Engineer: The target is a putative gamma-glutamylcyclotransferase from a Pseudonocardiales bacterium: MQRPWRCFVKPISGRLHQANSTSSGQLVQSLEGTCRLFVYGTLLLNDVVNTLIDRIPRYKDATAPGWRVVCLPQRVYPGLVPGQGQANGKIFTDLTDAEWITLDAFEDPAYALTPVRVLHPLEADALTYIWRGDHVDQPWSTADFGRDDLIDYLDRCRRWRRRYEQRRS

The starting design is a 71-residue minibinder: DDDFSPMDSDDPELVERFQRFKNRPREELAELLAASGGNFDALITPEEYAEIYDQHYREFLRDLGFPPPPR

Modelled complex:
Amino acid sequence: MQRPWRCFVKPISGRLHQANSTSSGQLVQSLEGTCRLFVYGTLLLNDVVNTLIDRIPRYKDATAPGWRVVCLPQRVYPGLVPGQGQANGKIFTDLTDAEWITLDAFEDPAYALTPVRVLHPLEADALTYIWRGDHVDQPWSTADFGRDDLIDYLDRCRRWRRRYEQRRS
Amino acid sequence: DDDFSPMDSDDPELVERFQRFKNRPREELAELLAASGGNFDALITPEEYAEIYDQHYREFLRDLGFPPPPR
Repeated sequence: MQRPWRCFVKPISGRLHQANSTSSGQLVQSLEGTCRLFVYGTLLLNDVVNTLIDRIPRYKDATAPGWRVVCLPQRVYPGLVPGQGQANGKIFTDLTDAEWITLDAFEDPAYALTPVRVLHPLEADALTYIWRGDHVDQPWSTADFGRDDLIDYLDRCRRWRRRYEQRRS
Repeated sequence: DDDFSPMDSDDPELVERFQRFKNRPREELAELLAASGGNFDALITPEEYAEIYDQHYREFLRDLGFPPPPR
């Protein structure tokens, strides 16, 4: 798999600067491993992340204004959709390329990896997985994720990880 | 039990197809950003990108014979 987050890292080279461009918003290209992933759902759970990538990345608490975390039909994991208020979560700040690839492969194809503005508490750019399928108009929280749901979800993550590693071998 | 989530499939060919699908909208966004001088704020909002993703996702589901998500 390619490095999907790299399409969102803006180069600072003159090659992307359009002829006659008057844009003042040219962003400094992030170095590898400095791109941020905003997480708001099951990736807030350390056991889930550790199952998928064998480590807990460096993180900061963050919010995403203009987004809501909602329940999904027939899924125990949530989606991020536009809405009033803010989504509470974390940004992972030191994911390696291999970790990015693993997490991206894990995500449901109805998630779109998308640039978003977050606060931690200063404004920053991040990538996040917004939900593009059907959703239930009901808030989702890790607090509602019961012990039995977590056990079942971790078993699902372990099974997925085992298959993922077999496909790569 | 597996109506809309191919990530749970045991079929490695299906898993490979959905991985390849994810790259299509990302490549399109990269082209738009290159045309804009690389400024997300100046050219495209998260909602505008989501519509590009939706088009590719709906086409992908149709090609697999699944119903599209409700709008």

Where does it sit?

Analyst: Its two helices meet the target's P109 loop and the strand that follows, while its N-terminal region lies along the target helix bearing R156, R163 and R167. All structures and outcomes here come from computed predictions, not measurements.

Engineer: In the binder, loop residue D3 grazes target Q74, and Q19 in helix 1 rests on target M1. What is the predicted impact of D3V with Q19D?

Analyst: Predicted binding strength increases, so this variant becomes the reference, the design we build on and compare against. The pose shifts, V3 meets target R75, and D19 has no stable partner. Either substitution could be responsible.

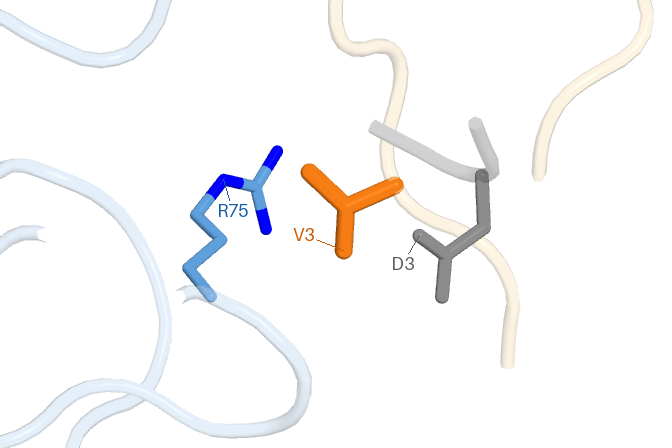
D3V near target R75, with the old side chain in gray, the new in orange and target residues in blue. Only one of the repeated predictions is pictured each time, with dashes for its possible hydrogen bonds; the discussion ignores those that don't recur across predictions.

Engineer: Say we add P25W and Y53H. P25 in helix 1 has no lasting contact, while Y53 in helix 2 hydrogen-bonds to the backbone of target P109 and Y111. Gain, loss, or no real change?

Analyst: A predicted gain, and both join the reference. H53 keeps those bonds, W25 brushes target A112 and L113, and binder D19 now pairs with target R167. The adjusted pose may matter more than either side chain's own contacts.

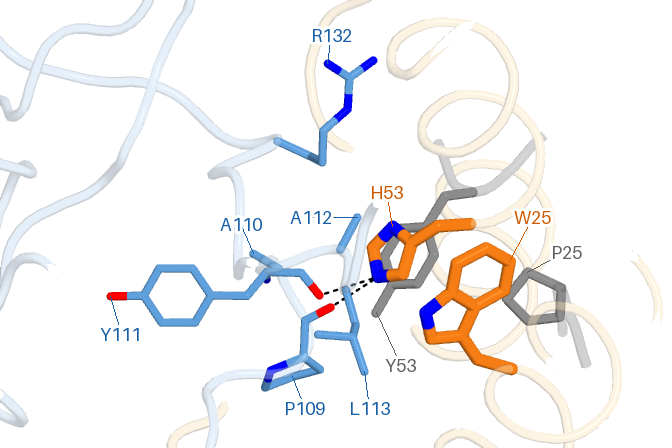
Y53H and P25W with target P109 through L113 and R132.

Engineer: K22 in helix 1 forms a salt bridge with target D104 and hydrogen-bonds to the backbone of target D104 and E107. True or false: K22V weakens predicted binding.

Analyst: True, it is predicted to be far weaker, and no reliable pose emerges. Valine has neither lysine's reach nor its charged amino group, so an anchor is probably lost.

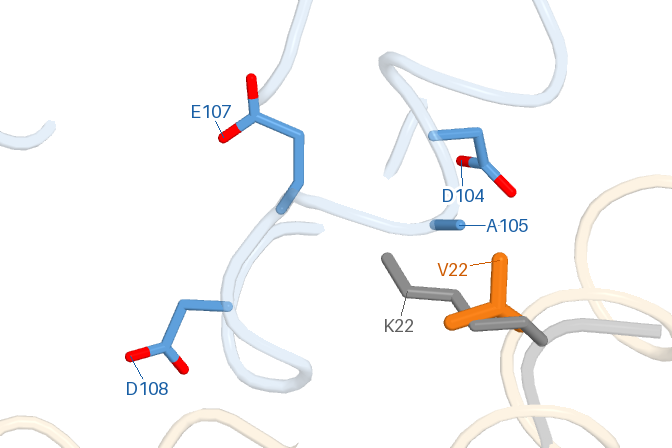
K22V overlaid on the earlier pose, beside target D104, A105, E107 and D108.

Engineer: Loop residue M7 nestles among target F106, Y153, R156 and C157, and Y49 in helix 2 touches target P115. Is the M7I, Y49R variant predicted to be stronger than the reference?

Analyst: No, much weaker in the prediction, which cannot place it confidently. Branched isoleucine may fit poorly where flexible methionine lies, or arginine may be a poor replacement for a ring against proline.

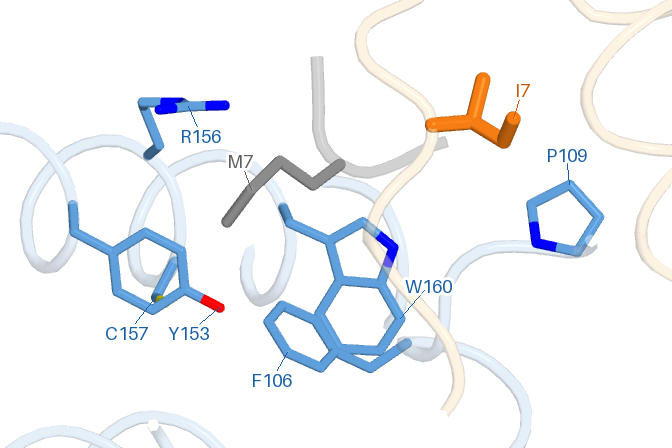
M7I overlaid on the earlier pose, among target F106, Y153, R156 and C157.

Engineer: F18 and F21 in helix 1 both lean on target P109. Assess whether F18Y with F21V damages modelled binding.

Analyst: It does; modelled binding suffers. Y18 keeps that contact and adds a hydrogen bond to the backbone of target E107, but V21 loses touch. Lost packing or the added hydroxyl could be the cost.

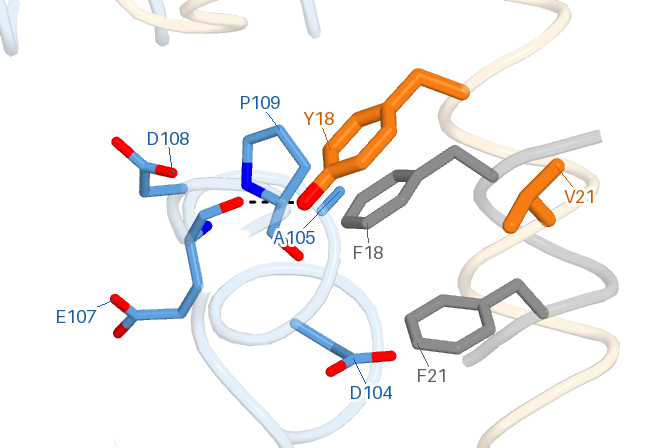
F18Y and F21V near target E107 and P109.

Engineer: R26 in helix 1 forms a salt bridge with target D104. Does R26F, with F21L at the contact on target P109, weaken or strengthen predicted binding?

Analyst: It weakens predicted binding greatly. F26 lies against target L31, L21 has no stable partner, and binder D54 parts from target R132. Losing the charge beside an acidic part of the target is a plausible cause, though F21L may contribute.

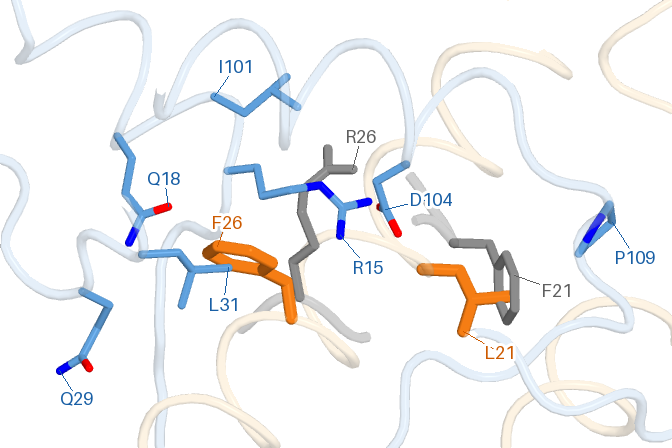
R26F and F21L with target L31, D104 and P109.

Engineer: What is the impact of D2K, at a loop position with no regular contact, plus K22G, at the lysine holding target D104 and E107?

Analyst: Computed binding strength decreases sharply. K2 finds no partner, and G22 only skims target D104. As with valine, the missing lysine is the likely explanation.

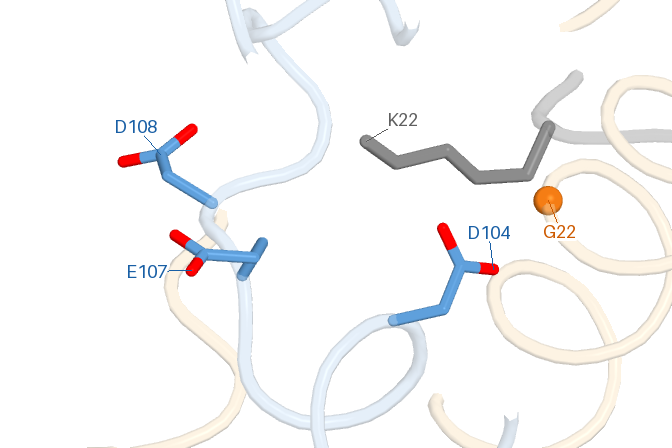
K22G beside target D104, E107 and D108.

Engineer: Say we make M7E, at the methionine against target F106 and Y153, and N23Y, at an unengaged helix 1 position. Gain, loss, or no real change?

Analyst: A large predicted loss. E7 forms a salt bridge with target R156 but leaves target F106 and Y153, while Y23 grazes target D104. That pocket may need nonpolar packing more than a charge pair, although M7E is not tested alone.

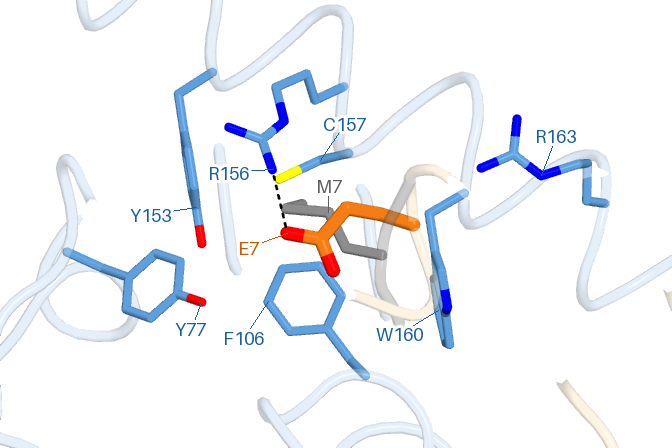
M7E among target F106, Y153, R156, W160 and R163.

Engineer: In helix 1, W25 lightly touches target A112 and L113, and E27 has no consistent partner. True or false: W25F with E27D weakens predicted binding.

Analyst: True, it is predicted to be weaker. Neither new residue holds the target, and binder L29 and F40 lose contacts with the target's strands. The larger tryptophan may help seat the helix.

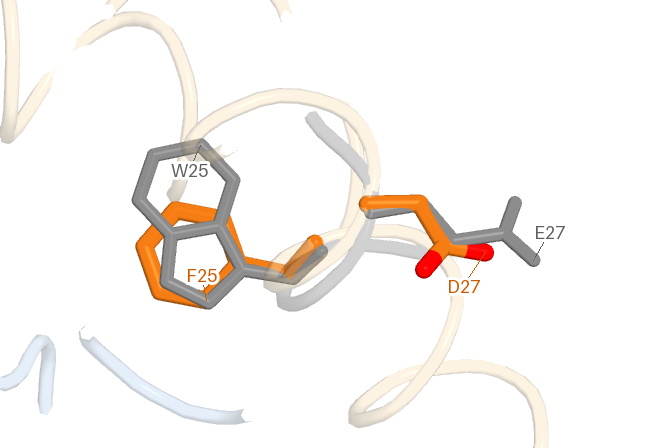
E27D and W25F, with the old binder overlaid on the new pose.

Engineer: P12, early in helix 1, makes no lasting contact. Is P12D expected to bind more strongly than the reference?

Analyst: Yes, it is predicted to be stronger and becomes the reference. D12 forms a salt bridge with target R163 and rests against target R167, while binder D10 also pairs with target R163. Negative charge appears to suit this arginine-rich helix.

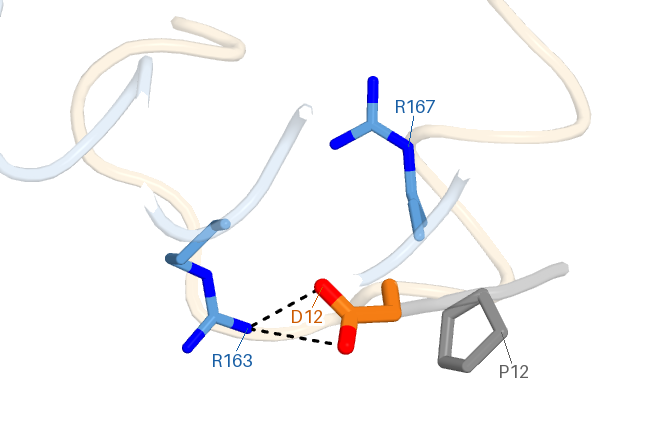
P12D with target R163 and R167.

Engineer: Neither L32 in helix 1 nor T45 in the connecting loop engages the target. Assess whether L32I with T45P does any damage.

Analyst: It doesn't; predicted binding improves, and both enter the reference. Neither makes a stable contact, but binder F21, R24 and W25 now gather on target W5. The effect seems indirect, perhaps through proline stiffening the loop.

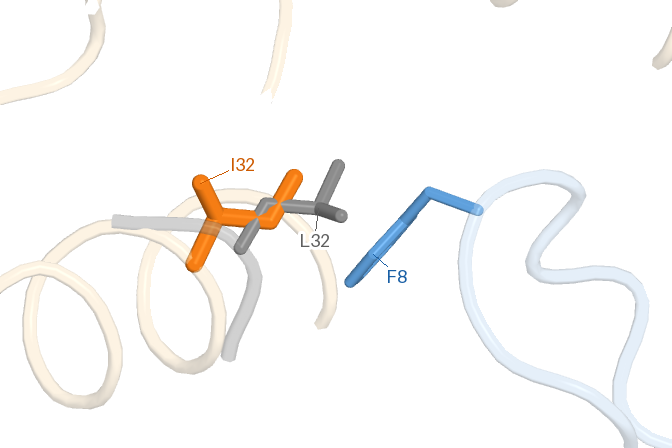
L32I near target F8, with the old binder overlaid on the new pose.

Engineer: F18 still rests on target P109. Does F18H weaken or strengthen modelled binding?

Analyst: It weakens modelled binding. H18 still meets the proline, but the pose moves, separating binder D12 from target R163 and binder F21 from target W5. A nonpolar ring seems preferable here, which also fits the tyrosine variant.

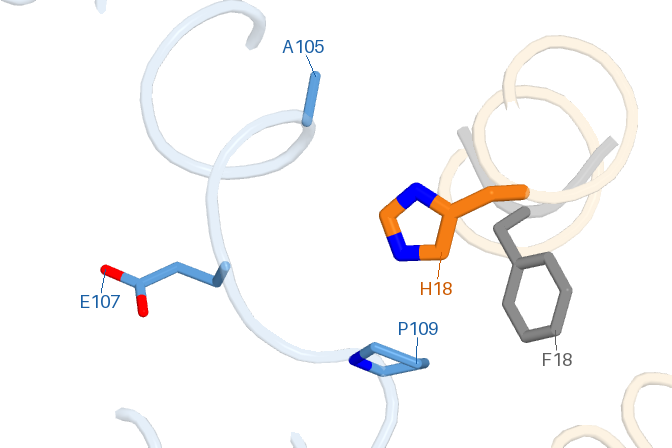
F18H beside target A105, E107 and P109.

Engineer: D19 pairs with target R167, and Y57 in helix 2 touches target P109. Identify the impact of D19L with Y57R.

Analyst: Predicted binding strength decreases. L19 just reaches target A105, while R57 lies against target P109 and A110. Giving up the salt bridge is a likely cost, but the two effects cannot be separated.

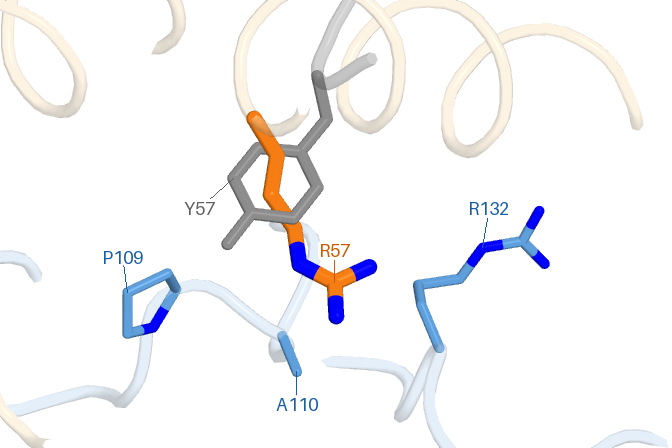
Y57R with target P109, A110 and R132.

Engineer: Say we combine S5N, at a loop position without a partner, with F18H at the ring on target P109. Gain, loss, or no real change?

Analyst: A computed loss. N5 brushes target Y77 and R156, and H18 stays on the proline. This resembles F18H alone, so asparagine apparently offers no rescue.

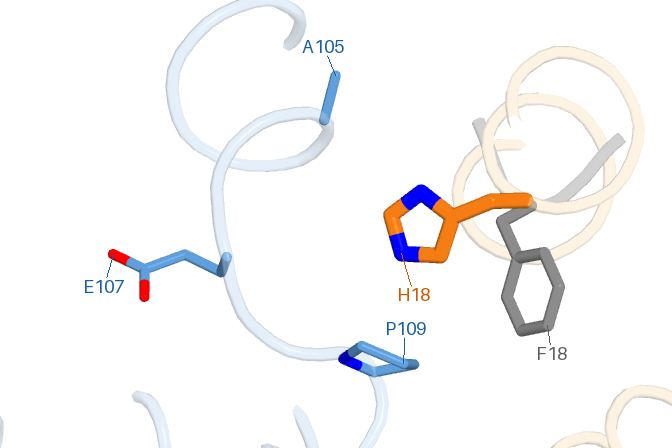
F18H in the variant carrying S5N, near target A105, E107 and P109.

Engineer: V15 in helix 1 sits against target R167, the partner of binder D19. True or false: V15E with D19L weakens predicted binding.

Analyst: True, predicted binding falls steeply. E15 forms its own salt bridge with target R167 and L19 meets target A105, but binder D12 loses both its arginines. Where the acid sits seems to matter, since moving it does not preserve the arrangement.

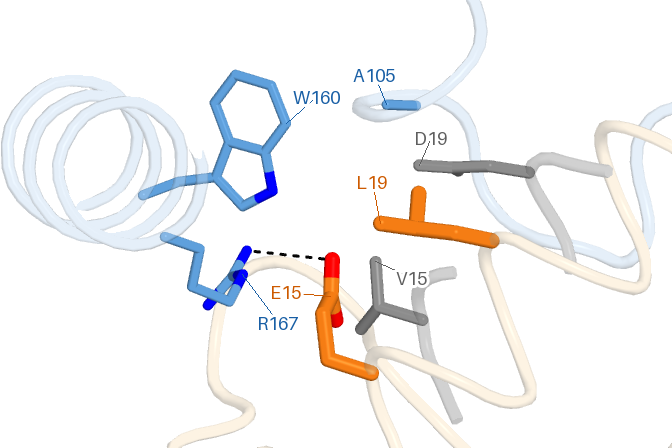
V15E and D19L with target A105, W160 and R167.

Engineer: Loop residue F4, like F18, contacts target P109. Is the F4Y, F18H variant predicted to be stronger than the reference?

Analyst: No, it is predicted to be weaker. Both rings stay on the proline, and H18 hydrogen-bonds to the backbone of target E107. As in the F18Y variant, that extra bond apparently fails to offset the losses elsewhere.

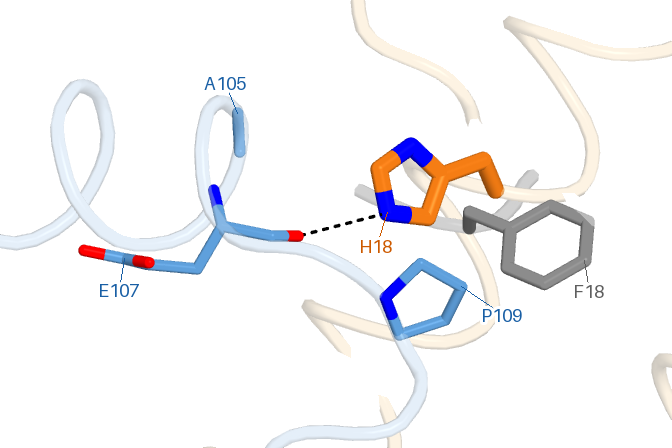
F18H in the variant carrying F4Y, near target A105, E107 and P109.

Engineer: W25 now rests on target W5 and hydrogen-bonds to the backbone of target L113. H56 in helix 2 also touches target W5. Assess whether W25M with H56M does any damage.

Analyst: It does; predicted binding suffers badly. Neither methionine keeps a contact, and binder F21 and R24 also leave target W5. Flat rings probably hold this cluster together, and methionine's side chain cannot donate tryptophan's hydrogen bond.

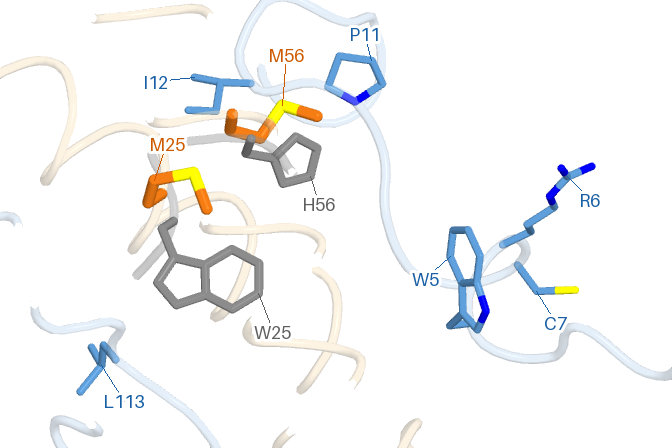
H56M and W25M near target W5 and L113.

Engineer: F40, in the connecting loop, lies against target C35, P115 and L127. Does F40R weaken or strengthen computed binding?

Analyst: It weakens computed binding. R40 pairs with target D125 but sits close to the like charge of target R117. That repulsion and the lost hydrophobic packing probably outweigh the salt bridge.

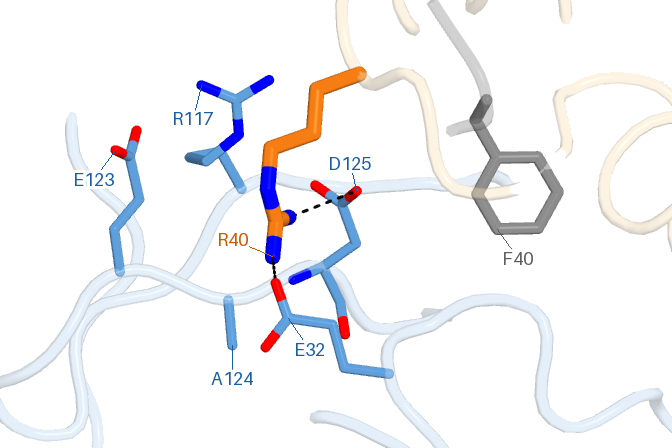
F40R near target R117 and D125, with the old binder overlaid on the new pose.

Engineer: I32 has no stable contact, and D54 in helix 2 forms a salt bridge with target R132. Say we make I32S and D54W. Gain, loss, or no real change?

Analyst: No real change is predicted, so the reference stays. S32 skims target F8 and V9, and W54 lies against target R132 and G133. Packing may replace the salt bridge, or the substitutions may offset each other.

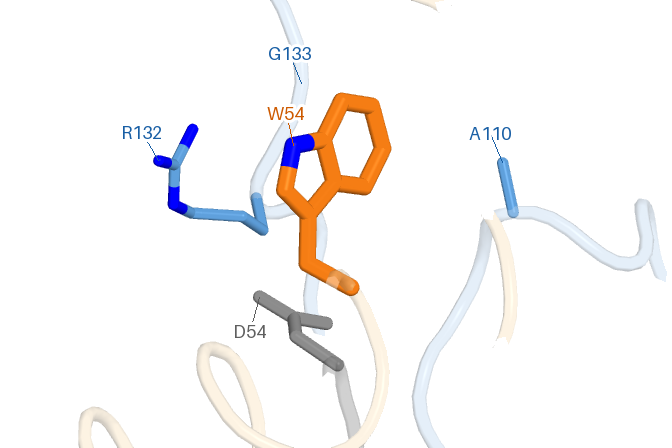
D54W with target A110, R132 and G133.

Engineer: Which design comes out best overall?

Analyst: The one carrying D3V, P12D, Q19D, P25W, L32I, T45P and Y53H. It has a confidently modelled interface and is predicted to bind far better than the start: DDVFSPMDSDDDELVERFDRFKNRWREELAEILAASGGNFDALIPPEEYAEIHDQHYREFLRDLGFPPPPR

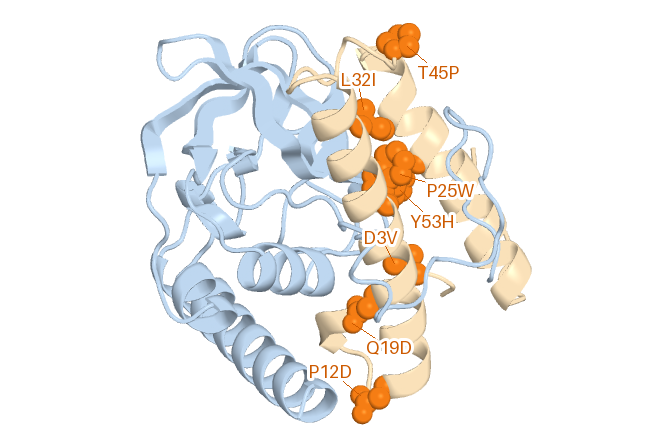
The final complex, with the target in pale blue, the binder in pale orange and side chains that differ from the start as orange spheres.

Engineer: What does this target want from a binder?

Analyst: The predictions favor matching charges in two places. Binder K22 and R26 supply positive charge beside target D104, with the lysine also bonding to the nearby backbone. Binder D10, D12 and D19 supply negative charge to target R163 and R167.

They also favor flexible, nonpolar M7 against target F106 and Y153, phenylalanine at 18 on target P109, and F40 on target C35, P115 and L127. The rings of binder F21, W25 and H56 gather around target W5. The evidence is clearest for binder positions 12, 18, 22 and 40, each changed alone, while 32 and 54 appear tolerant, at least when changed together.

The predictions argue against shortening K22, making the ring at 18 more polar, stripping the rings around target W5, or trading hydrophobic packing for a new salt bridge.